Designing a minibinder against a Streptomyces LuxR C-terminal-related transcriptional regulator

Target sequence: MTTCLVWVAGTLVRIAGDVGDLRSAGALVGEAAAVLALVPPQPGRTAPPAPQPLTQCQLIVLHQLQQEVPLREIADGLYVSVNTVKSHVRAVYRKLGVSSRAEAVRRARVLGLV

Starting binder: SSEWDRLERAFRRFEREVRRSKDKKRVMKRFVREVRRIAPDDEELQLFIFVLKRIAAKGLPKVIIHIMRALLRRRRQ

The predicted pose of the binder on its target:
């Protein structure tokens, strides 16, 4: 069950990276989040606020974190302020139970989010 | 095999029909019902069908096309 849910969510996020418009990408990310809401909380890490589903914006930002570009560049590409991206990044770290960009990307790949 | 062949044929019909239709949501909902009827009882595929239903309600035919192409390509692997 959990492996199947993670595979489906990861596939939706990968397709979101391939579509040519933001509305379609956002819808796919939202459905990936809905699928992941069925995954049990992740035990054994320093993430006492249980793993919560990422919002559509948070999943989009997480996908962009793989690019190894400054947050300012991510913000420019998404047409939002750097502070908005930073807020999403903080929420992503909290929800994934991590404290760095490298950890976030690594955890996202293990979970099939990216 | 014959389920996946039927799914592919249904998808090709959907691609033609949704392009020319003025009521794309109706075409999309009909396609999702057809996929549910044809699809094998596979846990992963059933989760994708759940997603397809929600996408059809939003009226996003390009998203359905991308999902179906990914599913049909994966089956060939």
């Amino acid at each position: 069950m959990t492996t199947c849910l993670v595979w489906v969510a990861g596939t939706l996020v990968r397709i979101a990276g391939d579509v040519g418009d933001l509305r379609s990408a956002g819808a796919l990310v939202g459905e990936a989040a809905a699928v992941l809401a069925l995954v049990p909380p992740q035990p054994g890490r320093t993430a006492p606020p249980a793993p919560q589903p990422l919002t559509q914006c948070q999943l989009i930002v997480l996908h962009q974190l793989q690019q190894e570009v400054p947050l300012r560049e991510i913000a420019d590409g998404l047409y939002v302020s750097v502070n908005t991206v930073k807020s999403h990044v903080r929420a992503v770290y909290r929800k994934l139970g991590v404290s760095s960009r490298a950890e976030a990307v690594r955890r996202a790949r293990v979970l099939g989010l990216v | 095999s014959s389920e996946w062949d039927r799914l592919e044929r249904a998808f090709r019909r959907f691609e033609r029909e949704v392009r020319r239709s003025k009521d794309k949501k109706r075409v999309m909902k009909r396609f999702v019902r057809e996929v549910r009827r044809i699809a094998p009882d596979d846990e992963e595929l059933q989760l994708f069908i759940f997603v397809l239903k929600r996408i059809a309600a939003k009226g996003l035919p390009k998203v359905i096309i991308h999902i179906m192409r990914a599913l049909l390509r994966r089956r060939r692997q």

All structures and binding effects described here were predicted by computation, and none was measured in a laboratory.

Candidate 1. The replacements E44L, L47V and F50W, all in the binder's third helix, together scored far above the starting design. L44 kept the glutamate's contact with target C4 and added W7 and V8, while the smaller V47 held target L5 and V8 but gave up C4. F50 had made no steady contact, whereas W50 lay against target A34, V35 and L38. Covering more nonpolar surface probably helped, though the individual contributions could not be separated. This design became the incumbent.

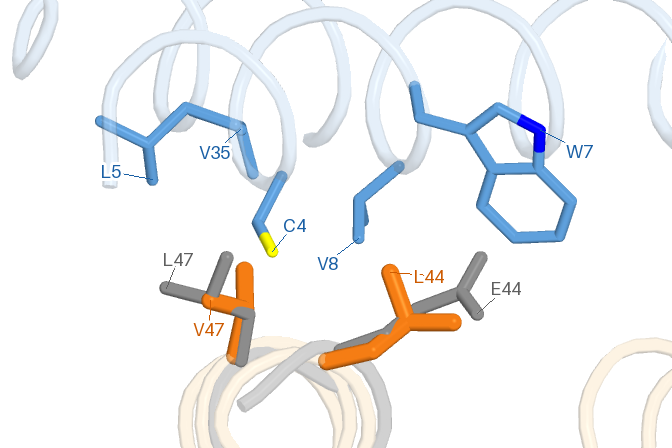
L47V and E44L near target C4, L5, W7 and V8, with the old binder overlaid on the new pose and old side chains in gray, new ones in orange and target residues in blue. The close-ups each come from a single predicted structure, whose polar contacts are dashed; a bond that most other predictions lack is treated as absent in the text.

Candidate 2. With F48L and V51Y, also in helix 3, predicted affinity decreased sharply, and no reliable binding pose emerged. In the incumbent, F48 covered target W7, V8 and T11, and V51 sat against target L12 and E31. Leucine may have covered too little, or tyrosine may have been too bulky for the valine's space.

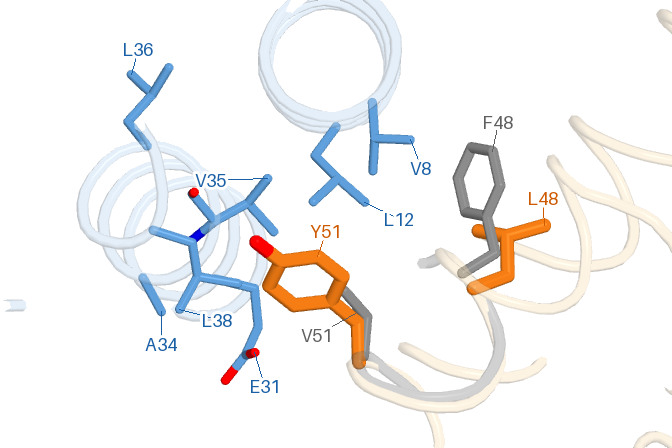
V51Y and F48L overlaid on the incumbent's pose, near target V8, L12 and E31.

Candidate 3. L60Y, in the loop after helix 3, and R74E, in helix 4, scored about level with the incumbent. Position 60 traded contact with target R23 for A27. E74 still touched target W7 and removed a positive charge from the vicinity of target R14, yet easing that likely repulsion brought no net gain. Neither replacement was kept.

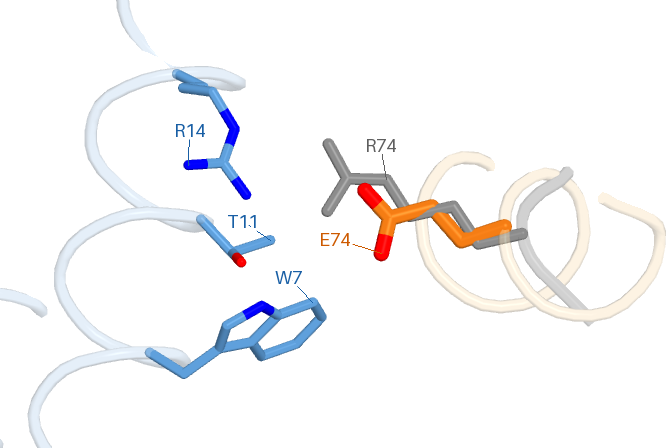
R74E beside target W7, T11 and R14.

Candidate 4. V47Y with R54L scored far below the incumbent and could not be placed on the target with confidence. V47 had fitted against target L5 and V8, and R54, further along helix 3, had formed a salt bridge with target E31. Leucine cannot pair with a carboxylate, and tyrosine may have crowded the valine's site.

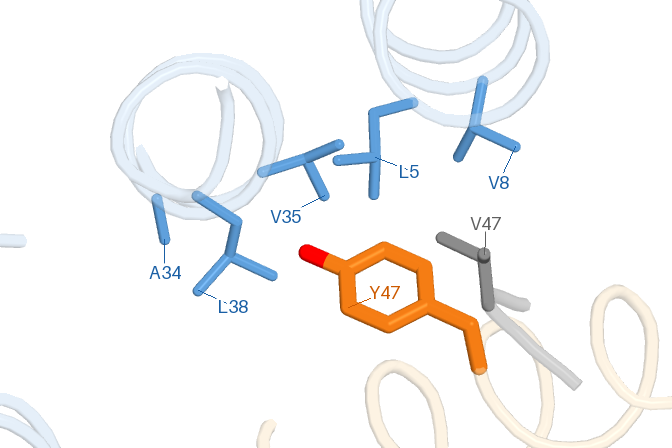
V47Y overlaid on the incumbent's pose, near target L5, V8 and V35.

Candidate 5. Pairing R54I with V63K in helix 4 caused a large decrease in predicted affinity, leaving no dependable pose. Isoleucine removed the charge that had paired with target E31. Lysine added one where valine had rested on target S24 and L28, a potentially costly move beside a leucine. Either could have been responsible.

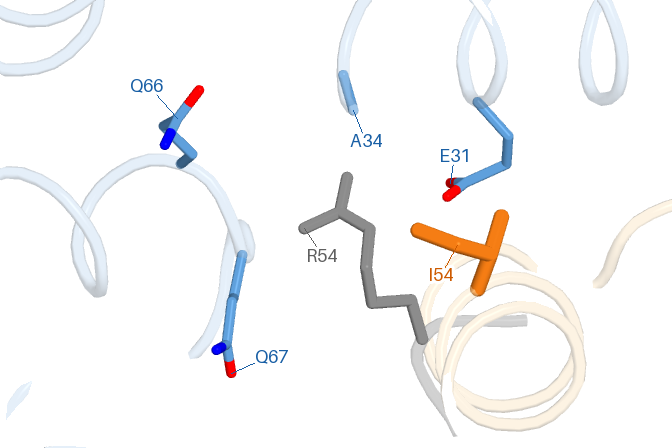
R54I overlaid on the incumbent's pose, near target E31 and A34.

Candidate 6. The combination of L44G, F48D and R54K scored far below the incumbent, with its binding mode unresolved. Glycine, which also destabilizes helices, removed the side chain covering target C4, W7 and V8. Aspartate put a charge in place of the ring on target V8 and T11. Lysine preserved the positive charge at 54, but such disruptive companions obscured whether it could stand in for arginine.

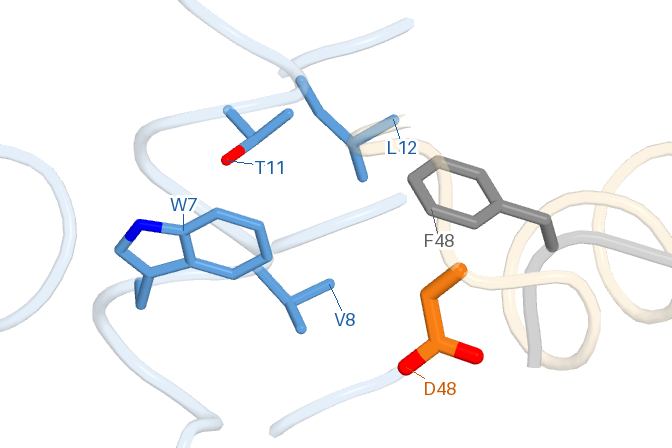
F48D beside target W7, V8, T11 and L12.

Candidate 7. Predicted affinity decreased steeply with F48Q and the helix 4 replacement H66R. Of the phenylalanine's partners, Q48 retained only target V8, and position 66 moved from target V19 to I15. The pose shifted, separating binder L44 from target V8, binder I67 from target L28, and binder A70 from target I15. The two strongly polar side chains probably suited this greasy surface poorly.

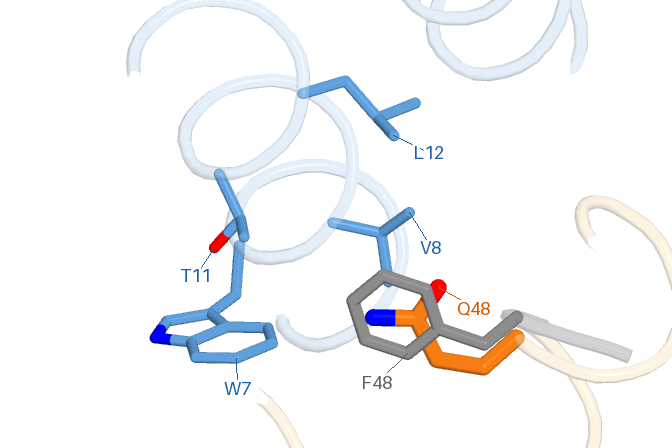
F48Q beside target W7, V8, T11 and L12.

Candidate 8. F48H, L60I and K62E together scored well below the incumbent, by a large margin. H48 reached only target V8, which binder L44 no longer touched. I60 merely grazed target R23 and A27, where leucine had rested on R23, and position 62 in helix 4 only brushed target S24 with either charge. Histidine's smaller, more polar ring was a plausible but unproven cause.

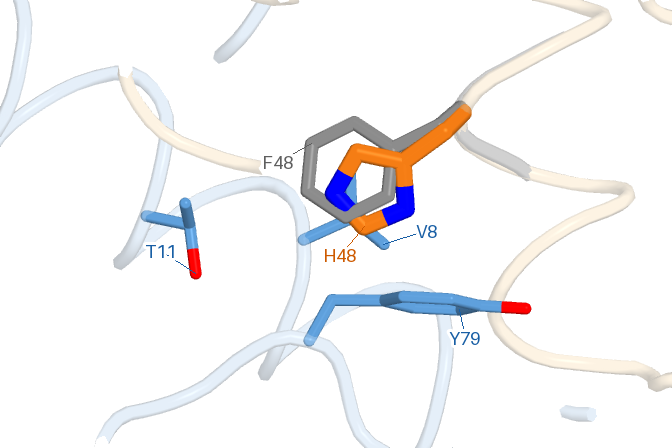
F48H near target V8, T11 and Y79, with the old binder overlaid on the new pose.

Candidate 9. R54Y and R74K greatly decreased predicted affinity and yielded no trustworthy pose. Lysine was a conservative substitute for the arginine by target W7 and R14, at a position that had tolerated even charge reversal in candidate 3. Suspicion therefore fell on tyrosine, which could not maintain the salt bridge to target E31.

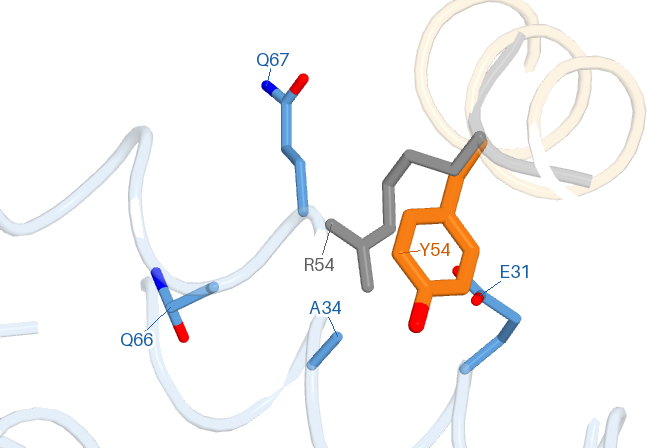
R54Y overlaid on the incumbent's pose, near target E31 and A34.

Candidate 10. With L60M, K62M and V63A, predicted affinity was essentially unchanged. M60 kept target R23 and added A27, while M62 only skimmed target D21 and S24. A63 loosened the valine's contact with target S24 and L28. This end of the interface seemed tolerant of uncharged substitutes, although gains and losses might have cancelled. The incumbent stayed.

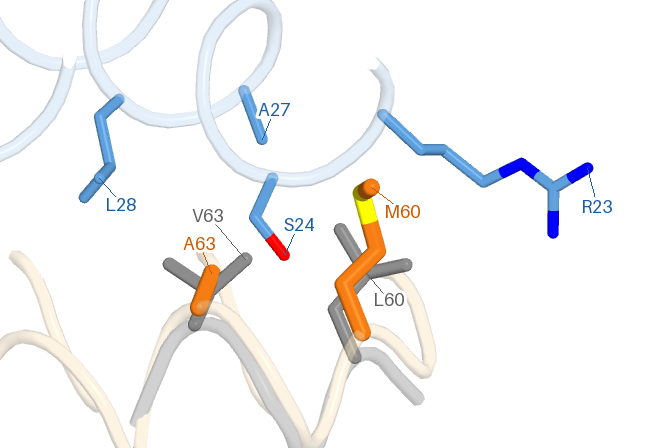
L60M and V63A beside target R23, S24, A27 and L28.

Candidate 11. W50I, R54F and L60F scored far below the incumbent, and the model found no convincing pose. Position 60, by target R23, had already accepted an aromatic ring. The likelier costs were losing the broad tryptophan surface over target A34, V35 and L38, and the arginine's pairing with target E31.

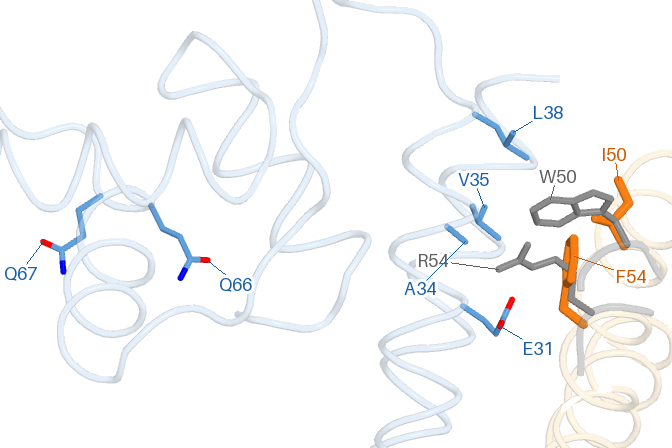
R54F and W50I near target E31, A34, V35 and L38.

Candidate 12. A large decrease in predicted affinity followed E43A and I67H, and the binder's placement became uncertain. E43, at the start of helix 3, had touched target M1 and C4 and hydrogen-bonded to the M1 backbone, which alanine's side chain cannot do. In helix 4, I67 had nestled against target L12 and L28, nonpolar neighbors that probably suited histidine less well.

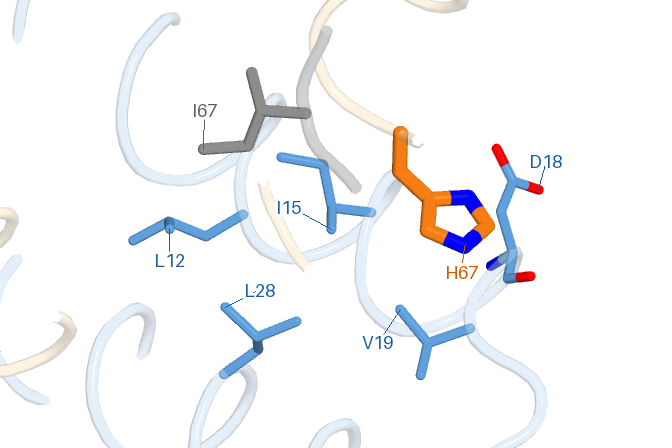
I67H near target L12, I15, V19 and L28.

Candidate 13. F48Y with H66Y scored above the incumbent and took its place. Y66 kept the histidine's contact with target V19 and extended to S24, so its larger ring may have helped. Y48 touched only target V8, losing W7 and T11 just as glutamine and histidine had. Contacts alone thus did not explain the different outcome, though tyrosine preserved the six-membered aromatic ring.

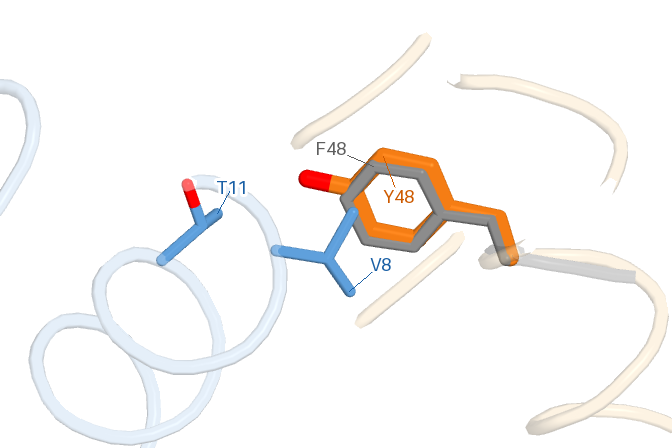
F48Y near target V8 and T11, with the old binder overlaid on the new pose.

Candidate 14. L44I, V47H and Y48R, clustered in helix 3, scored far below the new incumbent and gave no credible pose. All three original residues had touched target V8, with L44 also reaching C4 and V47 reaching L5 and V35. Bringing a polar ring and a positive charge to this hydrophobic patch probably mattered more than exchanging leucine for its isomer.

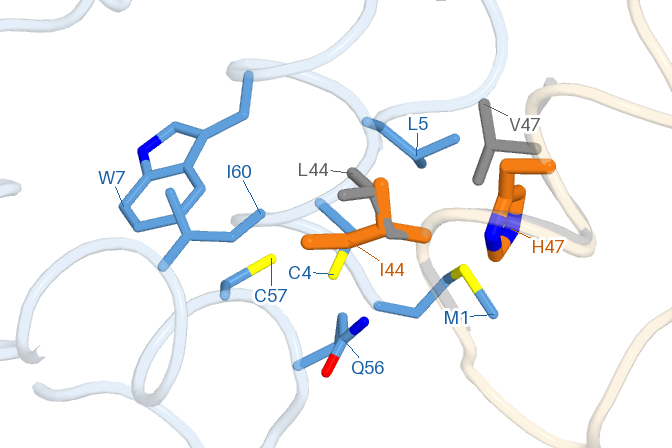
V47H and L44I overlaid on the incumbent's pose, near target M1, C4, L5 and W7.

Candidate 15. Predicted affinity decreased heavily with R54F, A70L and R74I, again without a well-defined pose. R74 had no steady contact to lose in this incumbent. However, phenylalanine gave up the salt bridge to target E31, and leucine may have overfilled the space in helix 4 where A70 met target I15.

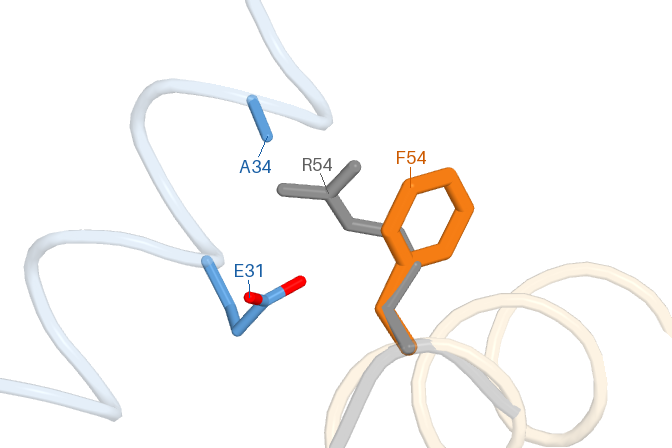
R54F overlaid on the incumbent's pose, near target E31 and A34.

Candidate 16. R12E in helix 1, L45A in helix 3 and R74E increased predicted affinity, and all were kept. None of the old side chains had steadily touched the target, nor did E12. A45 now met target Y79, perhaps because its small size made room. E74 lay against target V80 and hydrogen-bonded to T84 and the S81 backbone. Binder D42 gained a hydrogen bond to target Y79, and binder L44 left target V8 for L78 and Y79, while binder V47 lost target V35. Engaging this further target segment probably explained the gain. R74E had made different contacts in candidate 3, so its value may have depended on the accompanying residues.

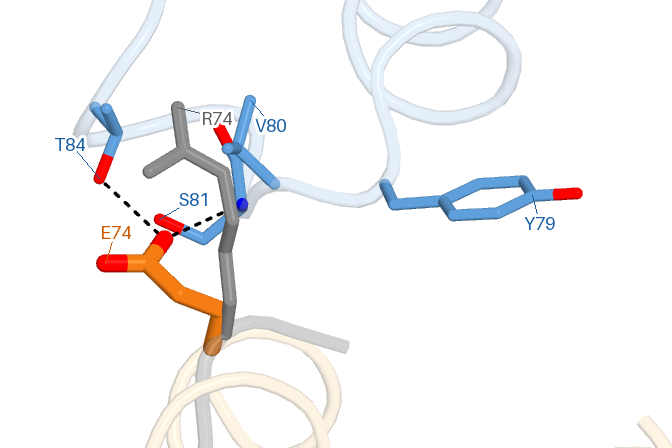
R74E near target Y79, V80, S81 and T84, with the old binder overlaid on the new pose.

Candidate 16 was the best design overall, scoring far above the start with a confidently predicted interface. It carried R12E, E44L, L45A, L47V, F48Y, F50W, H66Y and R74E.

Final binder: SSEWDRLERAFERFEREVRRSKDKKRVMKRFVREVRRIAPDDELAQVYIWVLKRIAAKGLPKVIIYIMRALLRERRQ

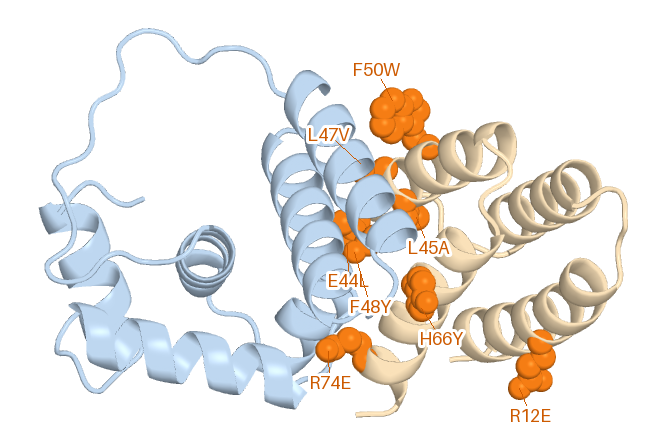
The whole final complex, with the target in pale blue, the binder in pale orange and side chains that differ from the start as orange spheres.

The predictions favored a largely nonpolar face on binder helices 3 and 4. Helix 3 did best with leucine at 44, compact valines at 47 and 51, and tyrosine or phenylalanine at 48, covering target C4, L5, V8 and L12, plus tryptophan at 50 over target A34, V35 and L38. Helix 4 supplied Y66, I67 and the small A70 against target V19, L28 and I15.

Around this core, the favored design paired binder R54 and K58 with target E31. It also engaged target L78 to T84 through nonpolar contacts, including binder A45, and hydrogen bonds from binder D42 and E74. Binder positions 60 and 62 appeared less demanding.

The predictions argued against replacing R54, since every candidate that did so scored far below its incumbent. They also disfavored bulky rings at 47 and 51, and strongly polar or charged side chains at 48, 63 and 67. Because replacements always came in groups, these preferences remained inferences about individual positions.